# Shaping a minibinder against a DUF1971 protein

The target is a DUF1971 domain-containing protein from Alphaproteobacteria, or possibly one domain of it: MSDPDIQVSRAQPYRSTPIFDENSLPVALRERHDTKPGVWGLIRVLEGRLKLTILDPLYEAILEPDRPGVVIPQQPHFVTPIGAMKMQVDFYKEPPSTEP

The starting binder is a helical design of 94 residues: ESEAARIARENLAEFREFAREFGDEEILRILLREAPEAFRRIARLYERAYPGERFDIDDPLVAYMVEVLFAQMSLEEQAEVLRVLRRAARRRRQ

The two are predicted to dock like this:
Amino acid sequence: MSDPDIQVSRAQPYRSTPIFDENSLPVALRERHDTKPGVWGLIRVLEGRLKLTILDPLYEAILEPDRPGVVIPQQPHFVTPIGAMKMQVDFYKEPPSTEP
Amino acid sequence: ESEAARIARENLAEFREFAREFGDEEILRILLREAPEAFRRIARLYERAYPGERFDIDDPLVAYMVEVLFAQMSLEEQAEVLRVLRRAARRRRQ
Repeated sequence: MSDPDIQVSRAQPYRSTPIFDENSLPVALRERHDTKPGVWGLIRVLEGRLKLTILDPLYEAILEPDRPGVVIPQQPHFVTPIGAMKMQVDFYKEPPSTEP
Repeated sequence: ESEAARIARENLAEFREFAREFGDEEILRILLREAPEAFRRIARLYERAYPGERFDIDDPLVAYMVEVLFAQMSLEEQAEVLRVLRRAARRRRQ
């Protein structure tokens, strides 16, 4: 039972995907997509590596267990596994914390 | 690998071909029109996975889950979805 005086200050996700691996990652996430207005995505890598491609502005980032990716509302992007990996996306109605 | 597991794997592979061809949002619209019972089944699976969330076909986050939810359907339900999508693909090519 939680203590009401304990600080509860970190943003919490309202929804998360299942954990995906390089075989189970849906086609929809491998191709261009975005989130709803007002929805941030935190892309966490649990094992291995995942390439995040942001399309506007165009850049790529290699995500790892200690380096999650953030997508802002309506930001077009997709992800590409780099070998074996496990990942999960958390969705937020406010900017997420990027701490591990 | 069991025969059921093989069929499920093959069904998922075929579904992914339709996801590439139509996109997940259009798949949901086809099912809503042509196979409303299958649509409602997917919606129920989604709402069990995410209590308190409504299944909304205009939500891109829902579209990302369609493939996952398809894989959770029975083989009979998967076959029905694929029959409908094959029919839709034939009409599109005409």

The binder's fourth helix lies against target Pro18, Phe20, Pro26, Leu29, His33, Lys36 and Phe91. Its first helix meets target Val27, while its third helix and the following loop reach Arg15 on a target strand. Every structure and every verdict on binding here comes from prediction, with nothing measured.

Each round swaps binder residues in the best design so far, called the reference.

## The start of the fourth helix

Round 1 swaps Ala63 to Lys, and the calculation favors it. Both side chains only graze target Ala28, and binder Asp59 stops packing against target Lys36, so the contacts do not explain the gain. Lys63 is carried forward.

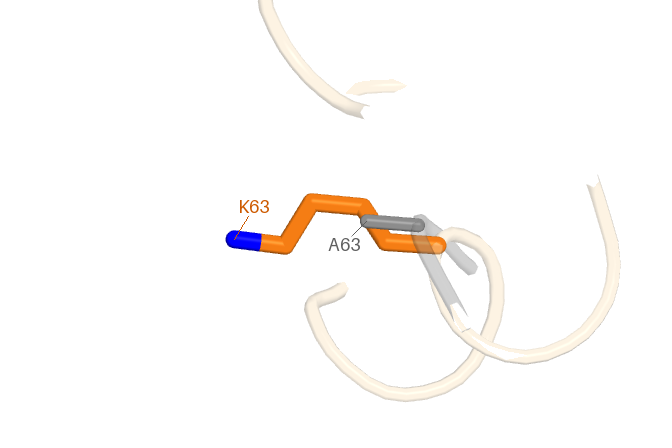
Binder Ala63 to Lys, with the old side chain gray and the new orange; target residues, blue in close-ups, are too distant to appear here. Throughout, dashed lines are the polar contacts of just the one model drawn; the text follows the consensus of the predictions, so the two can differ.

Round 2 combines Asp58 to Asn with Pro60 to Glu, and is strongly favored. Loop position 58, previously without a steady partner, gains a backbone hydrogen bond to target Lys36. Where proline rested against that lysine, Glu60 bonds to its backbone and lies against target Thr35, Val39 and Phe91. Glutamate plausibly suits this spot by offering both a carbon stem and a polar tip, though either swap could supply the gain. Both join the reference.

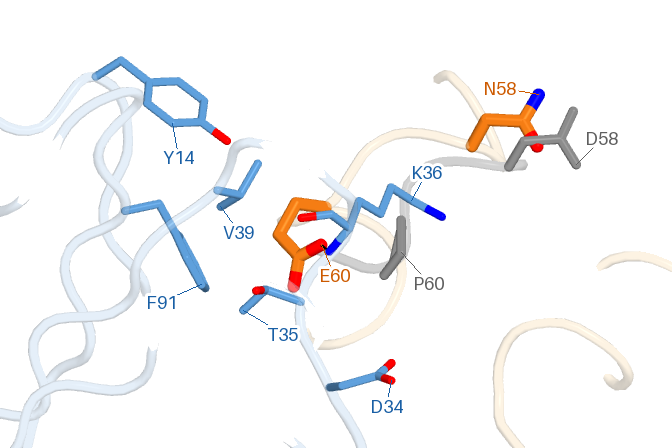
Pro60 to Glu and Asp58 to Asn, with target Thr35, Lys36, Val39 and Phe91.

Round 3 tries Glu53 to Ile and Glu60 to Ser, which the calculation strongly disfavors. In the binder's loop, Ile53 still touches target Arg15 but cannot keep glutamate's salt bridge to it. Ser60 retains the bond to the target Lys36 backbone, yet seems too short to reach Thr35, Val39 and Phe91. The reference stands.

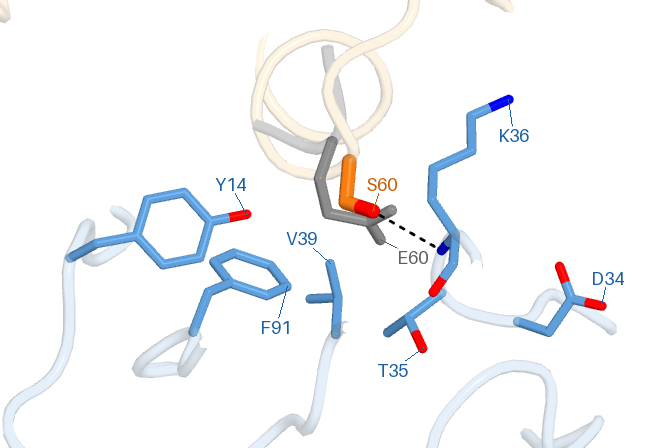
Glu60 to Ser beside target Thr35, Lys36, Val39 and Phe91.

## The faces of the first and fourth helices

In round 4, Ala19 to Ile with Leu61 to Met is disfavored and dropped. Ile19, on the first helix, meets target Val27 as alanine did. Met61 keeps leucine's contacts with target Arg15 and Thr17 and adds Phe91. Packing increases, so the contacts give no clear reason for the decline.

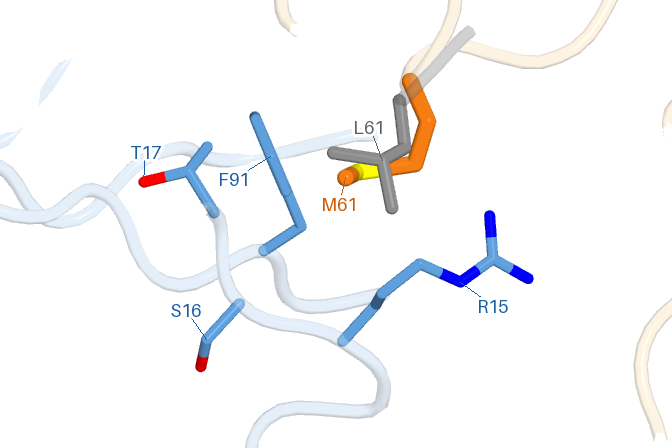
Leu61 to Met near target Arg15, Thr17 and Phe91.

Round 5 pairs Arg20 to Asn with Tyr64 to Gln, and is strongly disfavored. Asn20 loses arginine's salt bridge to target Glu31 and only brushes Val27. The Tyr64 ring spans target Ala28, Leu29, His33 and Phe91, whereas glutamine reaches only Leu29. New polar contacts elsewhere apparently fail to compensate, and neither swap is kept.

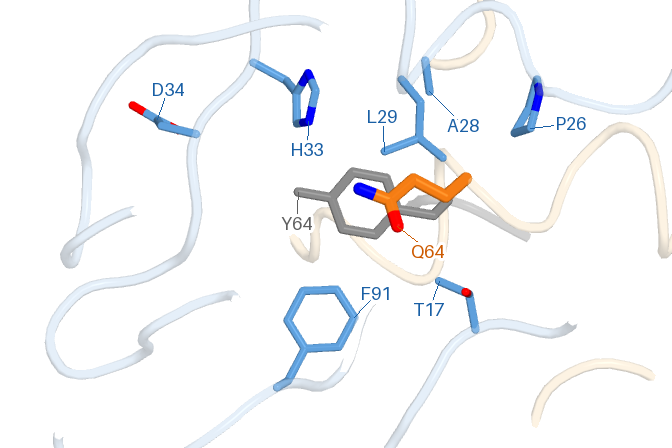
Tyr64 to Gln among target Ala28, Leu29, His33 and Phe91.

Round 6 brings Leu61 to Val and Val68 to Pro, a pair the calculation favors. Val61 stays against target Arg15 and trades Thr17 for Phe91. Pro68 keeps target Phe20 and adds Pro26. Proline often strains a helix, but its compact ring may fit this nonpolar patch. The swaps' shares cannot be separated, and both enter the reference.

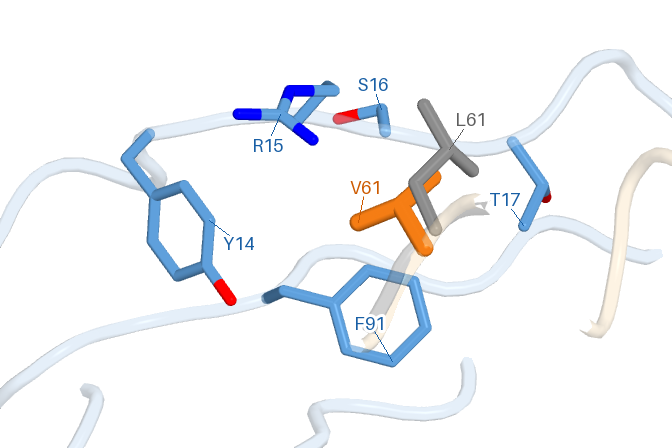
Leu61 to Val with target Arg15, Thr17 and Phe91.

Glu60 to Tyr and Glu67 to Lys, in round 7, are strongly disfavored and discarded. In the reference, Glu60 bonds to the backbone of target Lys36, and Glu67 to that of Val27. A bulky ring or a reversed charge could upset these bonds, but the variant cannot be placed reliably, so its contacts are unknown.

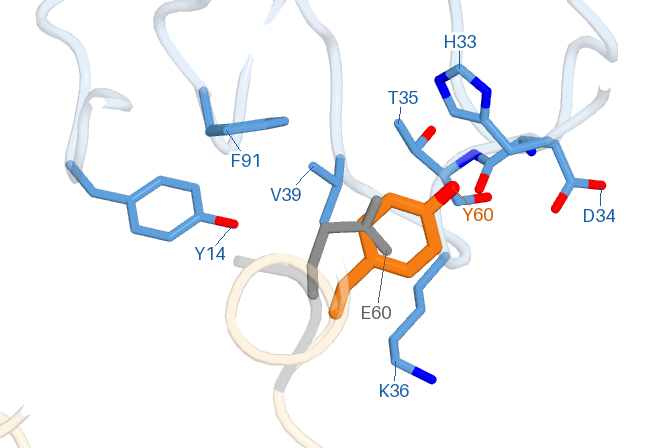
Glu60 to Tyr, laid onto the reference's pose, near target Thr35, Lys36 and Phe91.

Round 8 swaps Ala49 to Leu and Lys63 to Pro, and the calculation is essentially indifferent. Leu49, on the third helix, reaches target Pro18 where alanine had no steady partner. Pro63 gives up lysine's hydrogen bond to the target Asp34 backbone. The effects may cancel or both be small, and the reference is unchanged.

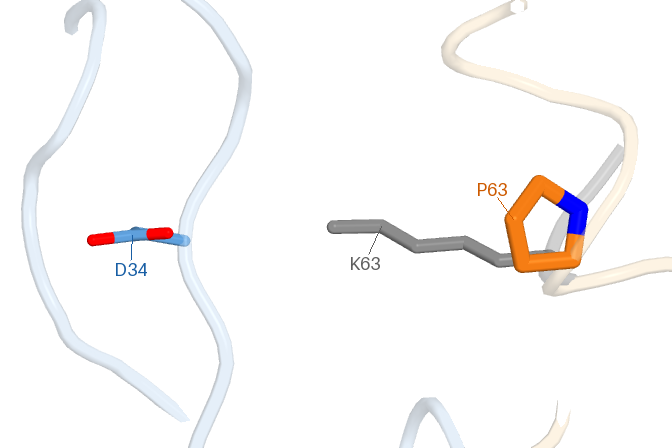
Lys63 to Pro beside target Asp34.

## The binder's loop and the adjoining helix

In round 9, Tyr50 to Lys with Tyr64 to Leu is strongly disfavored. Tyr50 leans on target Arg15 and bonds to the Ser16 backbone, while lysine merely skims Ser16. Leu64 holds only target Leu29, as glutamine did, suggesting that hydrophobicity alone cannot replace a broad ring. Both tyrosines stay.

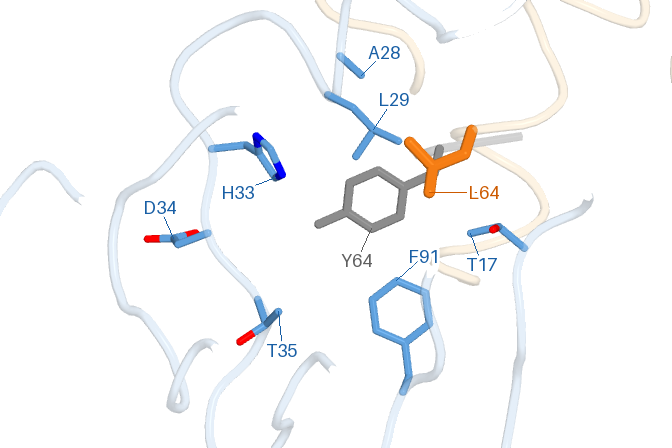
Tyr64 to Leu among target Ala28, Leu29, His33 and Phe91.

Round 10 makes a single swap, Glu53 to Phe, which is neither favored nor disfavored and is not adopted. The ring preserves packing against target Arg15 without the salt bridge, so that bridge looks dispensable. By inference, Ser60 is the likelier cause of the decline in round 3.

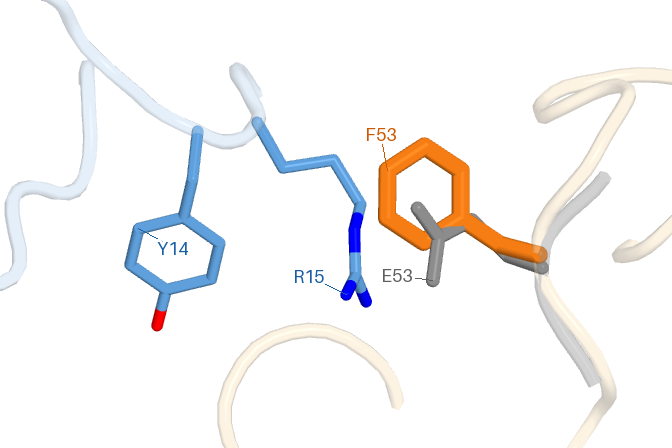
Glu53 to Phe next to target Tyr14 and Arg15.

Round 11 joins Tyr50 to Met with Glu60 to Leu, and the calculation strongly disfavors the result. No dependable arrangement of the complex emerges. Both swaps remove polar groups at positions that bond to the target backbone, at Ser16 and Lys36, which is a possible cause. The reference holds.

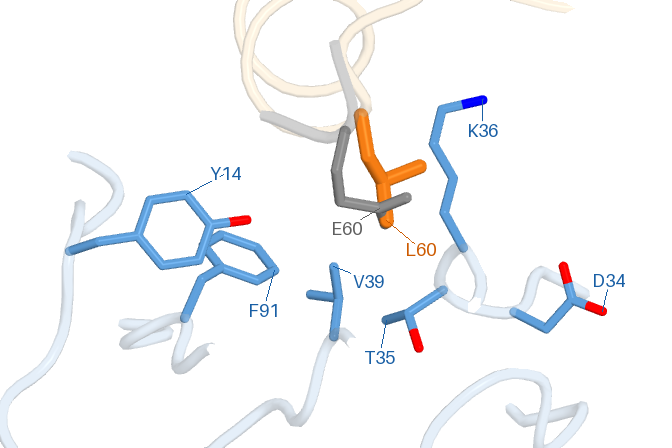
Glu60 to Leu, overlaid on the reference's pose, with target Thr35, Lys36 and Phe91.

Glu53 to Gln and Asp59 to Trp make up round 12, which is strongly disfavored and set aside. Both original loop residues form salt bridges with target Arg15, but the variant's placement is too uncertain to read. Since position 53 can lose its charge, suspicion falls on removing Asp59 or accommodating tryptophan.

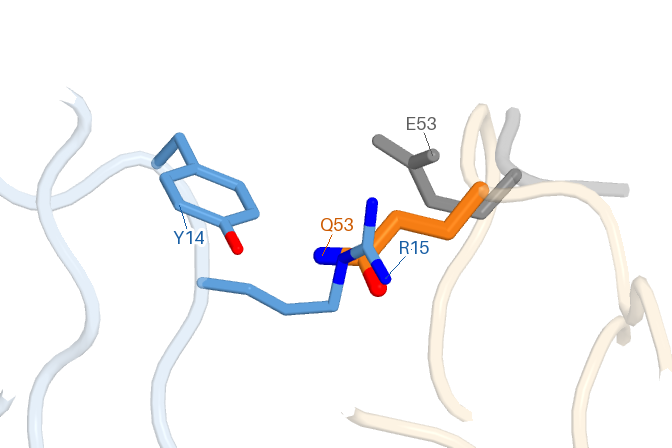
Glu53 to Gln, laid onto the reference's pose, beside target Tyr14 and Arg15.

Round 13 tests Glu60 to Met with Val61 to Phe, and the pair is strongly disfavored. Met60 still touches target Thr35 and Lys36 but loses Phe91 and the backbone bond. Phe61 adds target Ser16 and Thr17 to valine's contacts, while binder Ala19 and Lys63 lose their partners, perhaps because the binder shifts. Neither swap is retained.

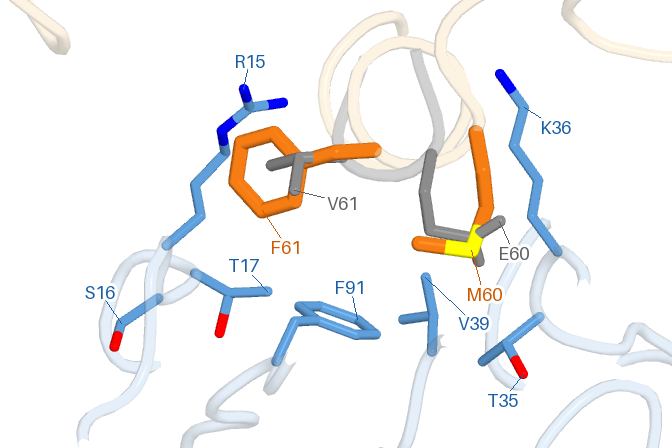
Glu60 to Met and Val61 to Phe, with target Arg15, Thr17, Thr35, Lys36 and Phe91.

## Around target Val27 and the Asp34 loop

In round 14, Ala19 to Phe with Asn58 to Gln comes out about level with the reference, which stays. Phe19 extends from target Val27 onto Ala28, and Gln58 keeps the backbone hydrogen bond to target Lys36. Preserving the existing contacts may be why the pair is tolerated.

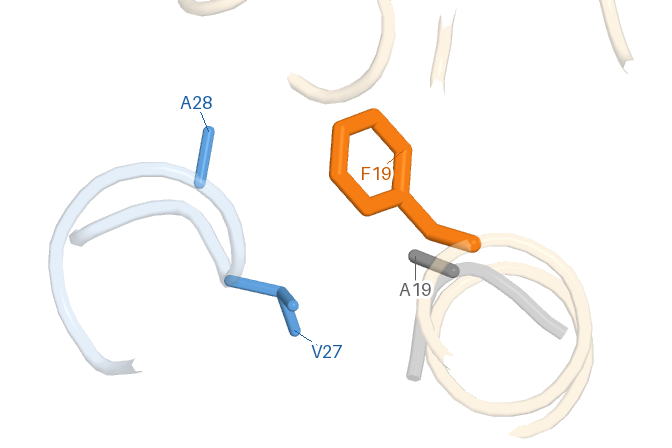
Ala19 to Phe against target Val27 and Ala28.

Round 15 changes only Lys63 to Tyr, a swap strongly disfavored and not kept. Tyrosine loses the bond to the target Asp34 backbone and hardly reaches Ala28. Pro63 loses that bond too without an overall penalty, so the ring's bulk is a likelier cause. Consistent with a wider disturbance, binder Tyr50 slips off target Arg15, and binder Glu60 off target Phe91.

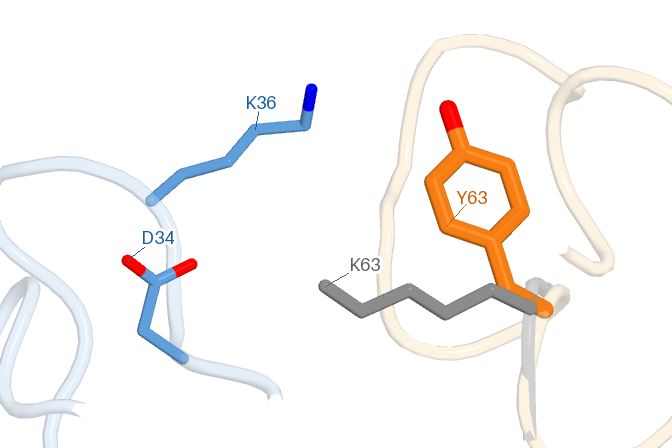
Lys63 to Tyr near target Asp34 and Lys36.

Round 16 shortens two acids, Glu60 to Asp and Glu67 to Asp, and the calculation strongly disfavors it. Asp67 retains the contacts with target Pro26 and Val27. Asp60 gains a hydrogen bond to target Tyr14 and a salt bridge to Lys36, but loses Thr35, Phe91 and the Lys36 backbone bond. Charge alone therefore seems insufficient at position 60, and both glutamates stay.

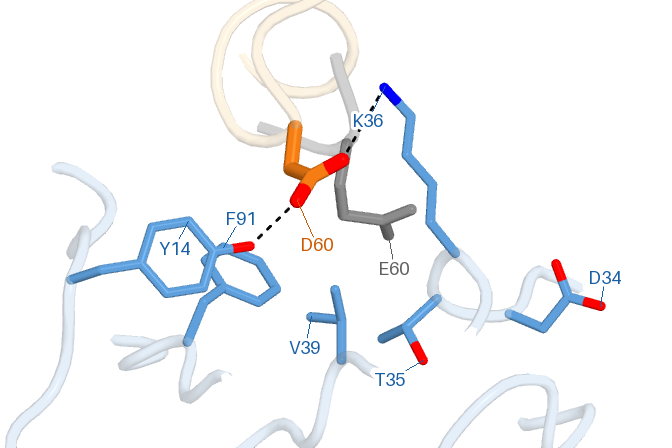
Glu60 to Asp with target Tyr14, Thr35, Lys36 and Phe91.

Arg20 to Trp with Tyr46 to Asp, in round 17, is strongly disfavored and left out. In the reference, Arg20 rests on target Val27 and pairs with Glu31, while Tyr46, on the third helix, hydrogen-bonds to target Arg15. The variant yields no trustworthy complex, so either swap could be responsible.

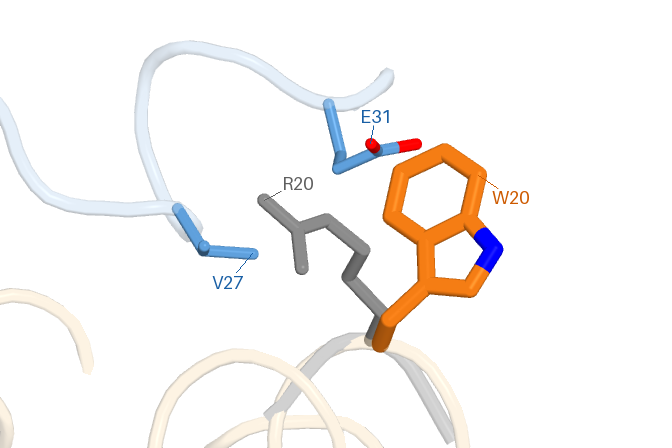
Arg20 to Trp, overlaid on the reference's pose, beside target Val27 and Glu31.

## The whole interface

The best design is the reference from round 6, strongly favored by the calculation over the start and with a confidently predicted interface. It carries Asp58 to Asn, Pro60 to Glu, Leu61 to Val, Ala63 to Lys and Val68 to Pro.

Its sequence is: ESEAARIARENLAEFREFAREFGDEEILRILLREAPEAFRRIARLYERAYPGERFDINDEVVKYMVEPLFAQMSLEEQAEVLRVLRRAARRRRQ

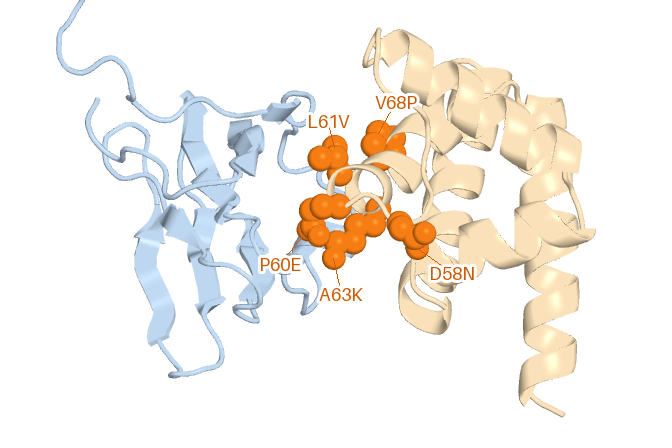
The final complex, with the target pale blue, the binder pale orange and side chains that differ from the start as orange spheres.

The predictions favor a fourth helix that combines close packing with hydrogen bonds to the target's backbone, though most of the evidence comes from paired swaps. On the binder, they prefer glutamate at 60, reaching target Thr35, Lys36 and Phe91, and a broad tyrosine ring at 64, covering target Leu29 and His33. Compact Val61 and Pro68 pack alongside, while Asn58, Lys63 and Glu67 supply hydrogen bonds. At the flanks, the favored design holds target Arg15 with Tyr46, Tyr50 and Asp59, and target Glu31 with Arg20.

Binder positions 19, 49 and 53 tolerate some larger nonpolar residues, without predicted gain. The predictions argue against shorter, nonpolar or aromatic replacements at 60, tyrosine at 63, losing the ring at 64, and probably larger side chains at 61.